# Editing a minibinder against a bacterial DUF5615 protein

The target, a bacterial DUF5615 domain-containing protein: MKLLLDQNLSHKLIAILESEYPGSRHVRDLQLSRADDDTVWDFAAKNGFAIVSKDADFLNRSLLKWHPPKVIQLCLGNCTTSRIREVLLKERDAIDDFFSRPEESVLILE

The starting 74-residue minibinder: MYIWAEEDPEGDFLVRASMREPPAEERASLTPAEAARLIEFARRIFEALVERRPEGVVLRLDRQGRLRIVGLLQ

Folding the sequences together gives this model.
């Protein structure tokens, strides 16, 4: 299970998440930081990523196009990178369960 | 809008939100706070899907209160 972190998240999370989410990438590391949402979406679907984002753009796109890719929607408000790390590590079991269910398209983390 | 739930064997709720009245079925009890949260979230989903106009949406509420979008009705 690997995550594609959206532009709004710190690219530094990748090193922190490597042991728990091996193969995870940030859009910056793939030179997709300036790509439109369709390009990021298609890349994630093609390469087996789930998208992690703080804004609703990818959640809304999931409602129209459905998975793949799956979307993890962070609803944490103004939060630090440390808080995001904490949530992604703490909720590992919920994220694993979400990935195990072929019918689920979006997981909301608050 | 109508909202109803079934409890699965793991204790999670499978929740449906629809503009059509549900069939007569046994329903799990949601707290008023859970119901209000689910109605608001479902409303936002329906607003986002104006072009598709789904009959309804299917959600899963786990025992920790986390919400998943599971499907569309119709």
């Amino acid at each position: 299970m690997k995550l594609l972190l959206d532009q709004n998240l710190s690219h530094k999370l990748i090193a922190i998440l490597e042991s728990e989410y091996p193969g995870s990438r940030h859009v910056r590391d793939l030179q997709l930081s300036r790509a439109d949402d369709d390009t990021v979406w298609d890349f994630a679907a093609k390469n087996g990523f789930a998208i992690v984002s703080k804004d609703a753009d990818f959640l809304n796109r999931s409602l129209l196009k459905w998975h793949p890719p799956k979307v993890i929607q962070l609803c944490l408000g103004n939060c630090t990178t440390s808080r995001i790390r904490e949530v992604l590590l703490k909720e590992r079991d919920a994220i694993d369960d979400f990935f195990s269910r072929p019918e689920e398209s979006v997981l909301i983390l608050e | 809008m109508y909202i109803w739930a079934e409890e699965d064997p793991e204790g999670d709720f499978l929740v449906r939100a629809s503009m059509r009245e549900p069939p007569a079925e046994e329903r799990a009890s949601l707290t008023p706070a859970e119901a209000a949260r689910l109605i608001e979230f479902a409303r936002r989903i329906f607003e986002a899907l104006v072009e598709r106009r789904p009959e309804g949406v299917v959600l899963r509420l786990d025992r920790q209160g986390r919400l998943r979008i599971v499907g569309l009705l119709q």

The binder's fourth strand pairs with the target's Ser105–Ile108 strand, while its second helix lies against target Leu63 and Ile108. Nearby are target Trp66 and a charged patch of Glu91, Asp97, Arg101 and Glu104.

Every structure and effect here is a prediction, with no binding measurements behind it. Each step edits the template, meaning the best design so far. Residues belong to the binder unless marked as the target's.

## Step 1: Phe41→Leu and Arg60→Tyr

Phe41 rests on target Ile108, while Arg60 forms salt bridges with target Asp97 and Glu104. What do leucine and tyrosine do here?

They are expected to reduce affinity, and no reliable pose emerges. Losing arginine's charge may contribute.

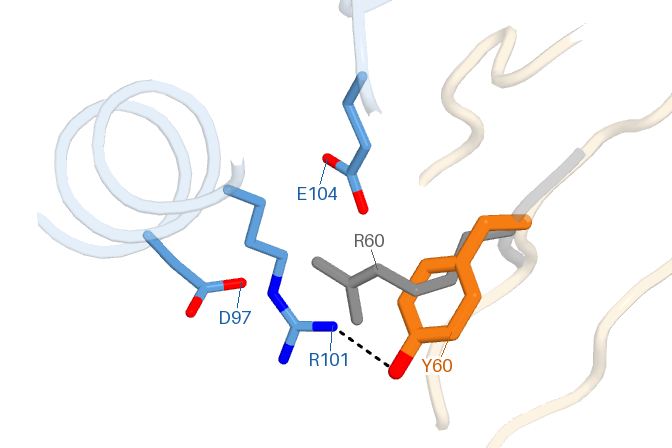
Arg60→Tyr near target Asp97, Arg101 and Glu104, with the old side chain gray, the new orange and target residues blue. The close-ups each come from a single predicted structure, whose polar contacts are dashed; a bond that most other predictions lack is treated as absent in the text.

## Step 2: Ile69→Arg and Val70→His

Ile69 nestles against target Leu63, Trp66 and Val106, and Val70 against target Glu103 and Glu104. How do polar replacements fare?

Affinity is expected to fall, and the binder's placement becomes uncertain. Arginine probably suits Ile69's greasy surroundings poorly.

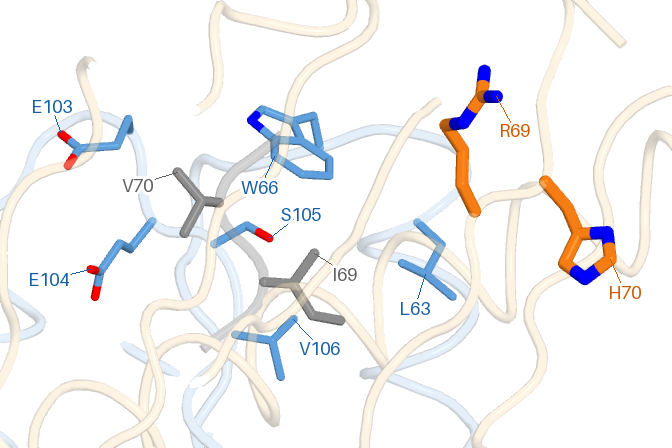
Ile69→Arg and Val70→His, overlaid on the earlier pose, near target Leu63, Trp66, Glu104 and Val106.

## Step 3: Ile45→Phe and Ile69→Met

Both isoleucines touch target Leu63. What happens with differently shaped hydrophobic residues?

The pair is expected to reduce affinity and yields no dependable complex. Shape may matter as well as greasiness, since phenylalanine is bulkier and methionine more flexible.

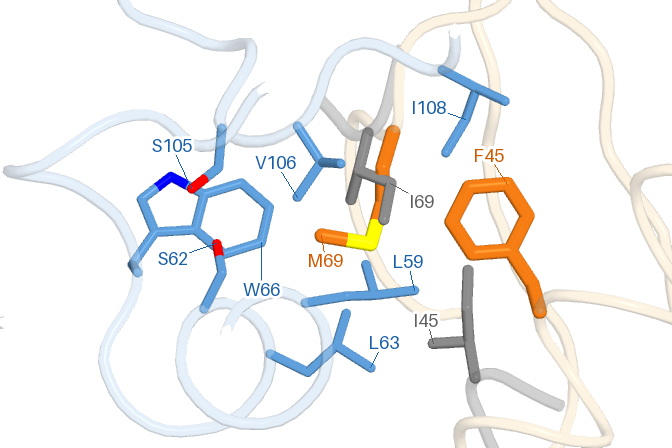
Ile45→Phe and Ile69→Met near target Leu59, Leu63, Trp66 and Ile108.

## Step 4: Arg66→Gln and Arg68→Gln

Arg66 pairs with target Glu91, and Arg68 with target Asp97 and Glu104. What does glutamine make of these positions?

Reduced affinity is expected, with the docking left unresolved. Glutamine can hydrogen-bond, but probably lacks the charge this acidic surface favors.

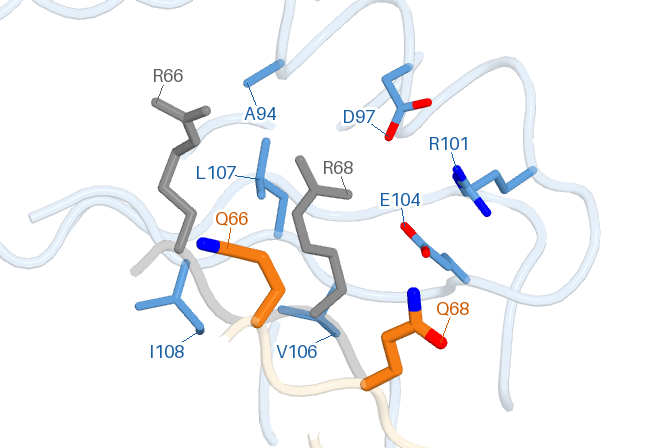
Arg66→Gln and Arg68→Gln, overlaid on the earlier pose, near target Ala94, Asp97 and Glu104.

## Step 5: Glu10→Gly and Phe41→Ile

Glu10 makes a salt bridge with target Arg101, and Phe41 leans on target Ile108. What follows when both shrink?

Affinity is expected to stay about the same, so the template stands. The bridge disappears, Ile41 only grazes target Ile108 and Glu110, and Ile69 loses a hydrogen bond to target Ser105. These contacts seem dispensable.

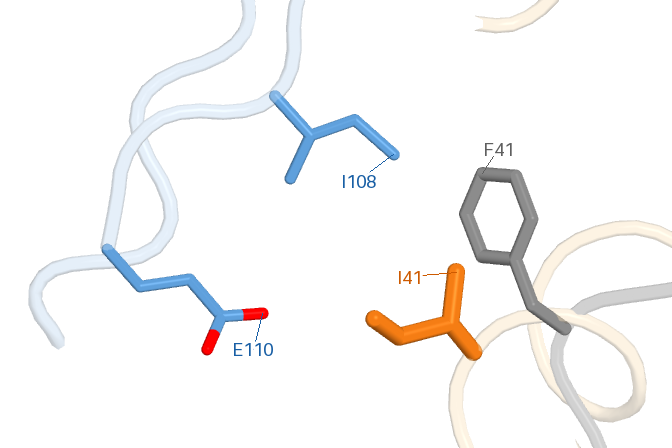
Phe41→Ile beside target Ile108 and Glu110.

## Step 6: Leu67→Phe and Gly71→Ser

Leu67 meets target Ile108 through both side-chain packing and a backbone hydrogen bond, while Gly71 brushes target Trp66. How does added bulk play out?

It is expected to reduce affinity, leaving no trustworthy pose. Either edit might crowd the strand.

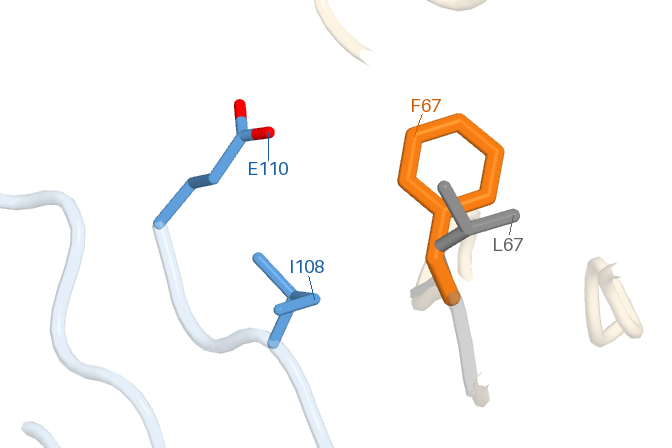
Leu67→Phe beside target Ile108 and Glu110.

## Step 7: Leu49→Val and Leu67→Tyr

Leu49 lies against target Leu63 and Leu64, and Leu67 against target Ile108. What if one shrinks while the other grows?

The expected result is reduced affinity, with no clear binding arrangement. Valine may fall short of its partners, or tyrosine may fit awkwardly.

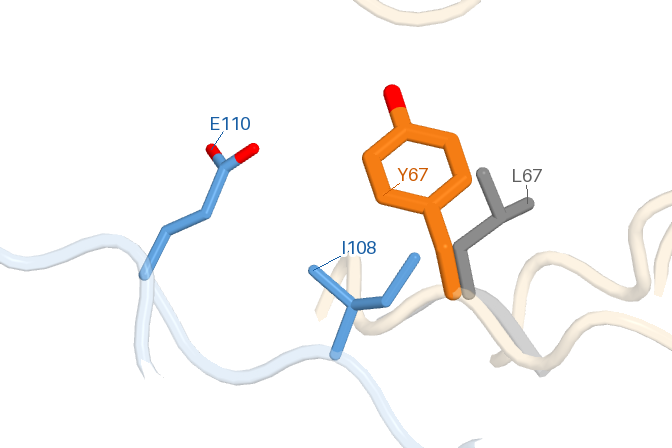
Leu67→Tyr beside target Ile108 and Glu110.

## Step 8: Leu30→Ser and Ala48→Ser

Leu30 sits in a loop with no lasting target contact, and Ala48, in the second helix, skims target Asn60, Leu63 and Leu64. What do two serines bring?

They are expected to enhance affinity greatly, and this design becomes the template. Ser48 hydrogen-bonds to target Asn60, and Ile69 now also reaches target Leu59. The new hydroxyl plausibly helps seat the helix, though Ser30 could contribute without touching the target.

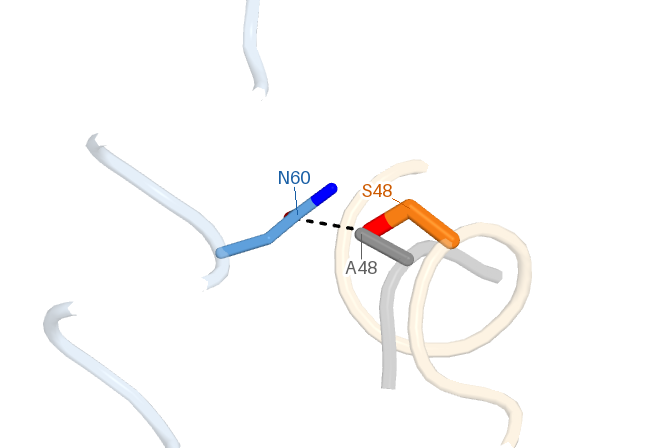
Ala48→Ser beside target Asn60, with the old binder overlaid on the new pose.

## Step 9: Ile69→Gln and Leu72→Lys

Ile69 now contacts target Leu59, Leu63, Trp66 and Val106, and Leu72 touches target Leu63. What is the effect of making both polar?

A large reduction in affinity is expected, and no convincing pose remains. Covering a nonpolar patch with groups that prefer water is probably costly.

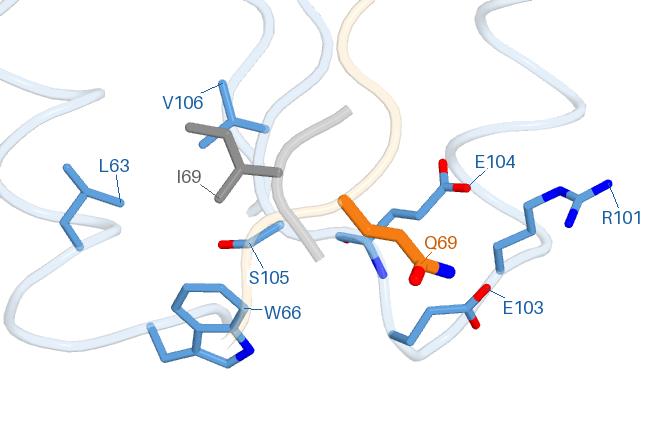
Ile69→Gln, overlaid on the earlier pose, near target Leu63, Trp66 and Val106.

## Step 10: Val57→Leu and Gln64→Glu

Neither Val57, in the third strand, nor Gln64, in a loop, holds a steady target contact. What comes of changing them?

The edits are expected to enhance affinity, and both enter the template. Leu57 reaches target Leu63 and Ile45 gains target Leu59, while Glu64 stays clear. Leucine's extra length likely extends the hydrophobic packing, though it is not tested alone.

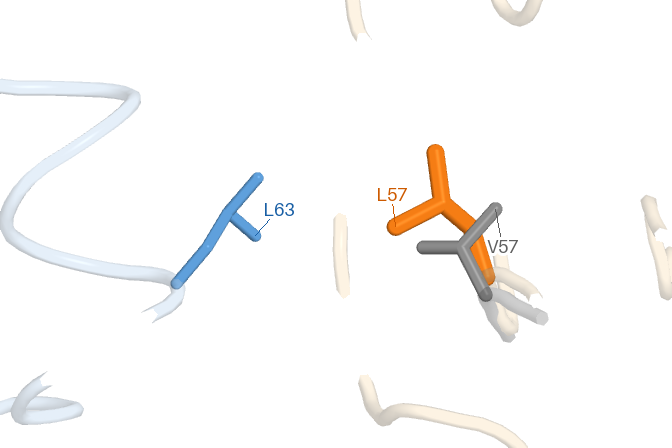
Val57→Leu beside target Leu63.

## Step 11: Ala28→Pro and Ile69→Arg

Ala28, in the first helix, makes no regular target contact, whereas Ile69 sits among target Leu59, Leu63, Trp66 and Val106. How are proline and arginine received?

Affinity is expected to drop sharply, with no credible pose. Charge at 69 is again a suspect, but proline could also disrupt its helix.

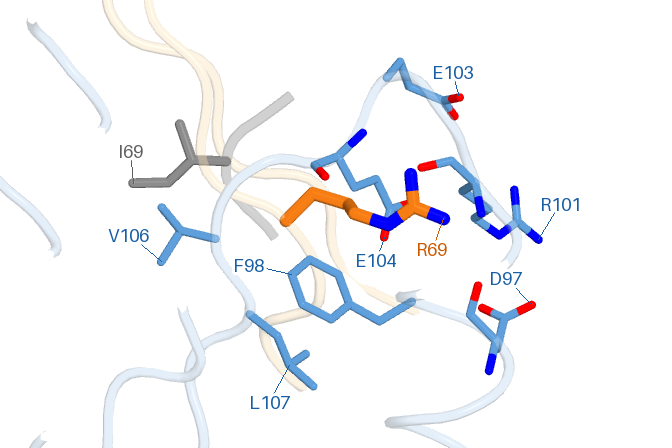
Ile69→Arg, overlaid on the earlier pose, near target Phe98, Glu104 and Val106.

## Step 12: Ala33→Ser and Val58→Gln

Ala33, in the second helix, and Val58, in the third strand, have no consistent target partners. What does polarity do here?

It is expected to reduce affinity. Neither new residue engages the target, so the contacts offer no explanation.

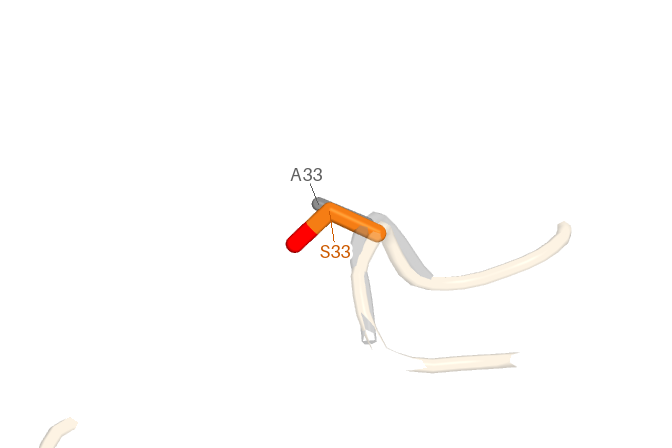
Ala33→Ser, with no target residue close enough to draw.

## Step 13: Ala42→Arg and Ile45→Val

In the second helix, Ala42 has no stable target contact and Ile45 presses on target Leu59. What happens if the first grows and the second is trimmed?

Greatly enhanced affinity is expected, making this the new template. Val45 meets target Ile108, Leu49 gains target Leu59 and Ile108, and Arg52 gains target Leu59. Arg42 stays off the target. Three contacts vanish: Arg37 with target Glu110, Phe41 with target Ile108, and Ser48 with target Asn60. The helix seems to settle into a better fit, although either edit could be responsible.

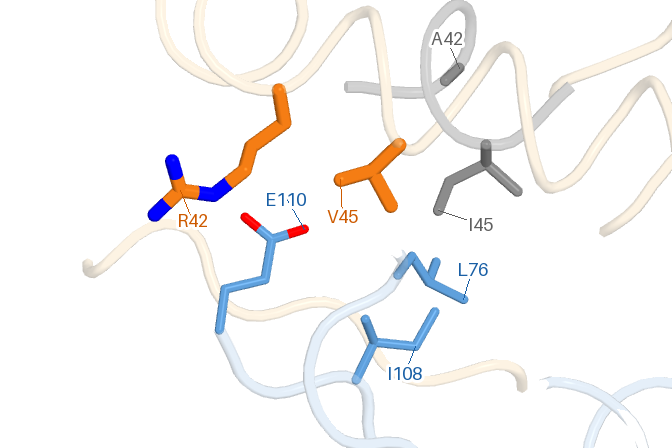
Ala42→Arg and Ile45→Val near target Leu76, Ile108 and Glu110, with the old binder overlaid on the new pose.

## Step 14: Arg60→Met and Arg68→Leu

Both arginines form salt bridges with target Glu104. Arg60 also lies against target Arg101, while Arg68 pairs with target Asp97 and touches target Phe98 and Leu107. How do hydrophobic substitutes compare?

They are expected to reduce affinity severely, and the pose becomes indeterminate. They could mimic arginine's greasy stem, but probably leave the target's acids without partners.

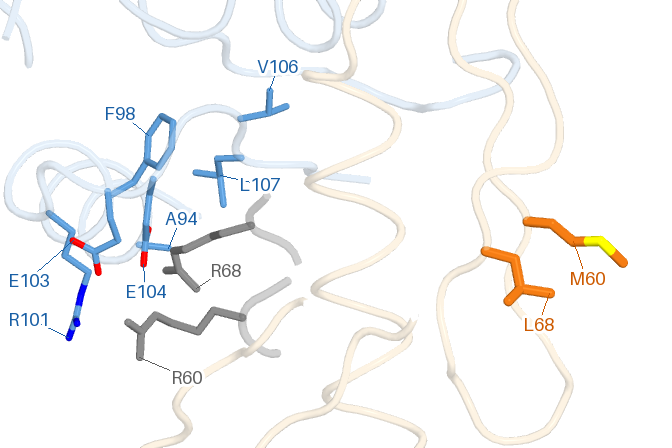
Arg60→Met and Arg68→Leu, overlaid on the earlier pose, near target Phe98, Arg101, Glu104 and Leu107.

## Step 15: Arg53→His and Leu67→Phe

Arg53, in a loop, just grazes target Leu63, and Leu67 now offers only its backbone hydrogen bond to target Ile108. What do two rings change?

Affinity is expected to decline. His53 hydrogen-bonds to target Asn60 and touches target Leu63, and Phe67 packs against target Ile108. However, Val45 trades that residue for target Cys75 and Glu110, while Leu49 and Arg52 lose target Leu59, which Ile69 picks up. The new contacts may come at the expense of the helix's fit.

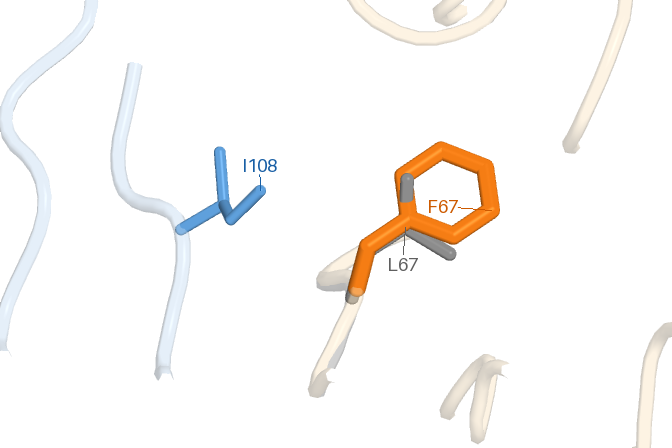
Leu67→Phe beside target Ile108.

## Step 16: Arg66→Ile and Arg68→Leu

Arg66 bridges to target Glu91 and touches target Ala94, while Arg68 bridges to target Asp97 and Glu104. What is the effect of branched, nonpolar replacements?

A steep loss of affinity is expected, with no well-defined complex. As with the glutamines, the missing positive charges are the likely cause.

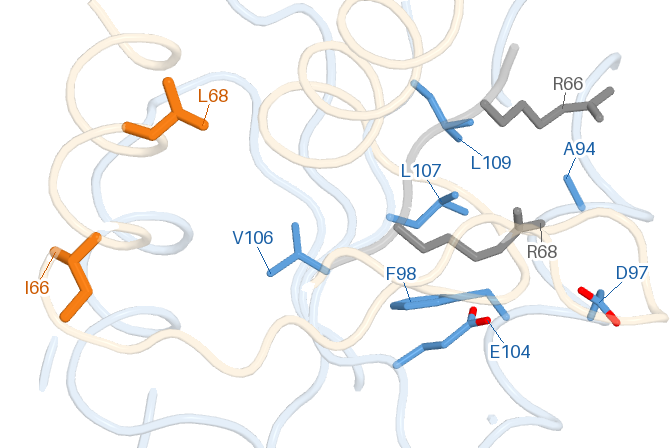
Arg66→Ile and Arg68→Leu, overlaid on the earlier pose, near target Ala94, Asp97, Glu104 and Leu107.

## The final design

The best design overall comes from step 13: MYIWAEEDPEGDFLVRASMREPPAEERASSTPAEAARLIEFRRRVFESLVERRPEGLVLRLDREGRLRIVGLLQ

It carries Leu30→Ser, Ala42→Arg, Ile45→Val, Ala48→Ser, Val57→Leu and Gln64→Glu. Its interface is modelled with confidence, and its expected affinity is far above the starting design's.

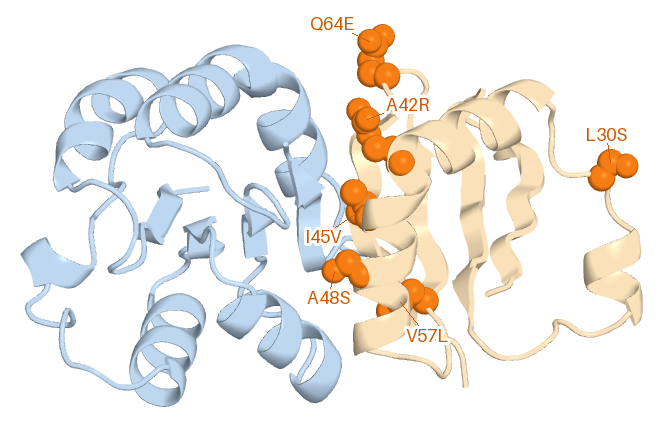
The final complex, with the target pale blue, the binder pale orange and side chains that differ from the start as orange spheres.

## What this target wants

The predictions favor a strand that pairs with the target through the backbones of Leu67 and Ile69, with isoleucine at 69 against target Trp66 and Val106, flanked by Val70 and Leu72. They favor arginines at 60, 66 and 68, facing target Glu91, Asp97 and Glu104. On the helix, they favor compact aliphatic residues, Val45 and Leu49, covering target Ile108 and Leu59. Ser48 and Leu57 arrive with predicted gains, although the contacts they first make do not persist.

Designs with polar residues or methionine at 69, rings at 45 or 67, or neutral replacements for those arginines all have lower predicted affinity and look best avoided. Because every step pairs two edits, these preferences for individual positions remain inferences.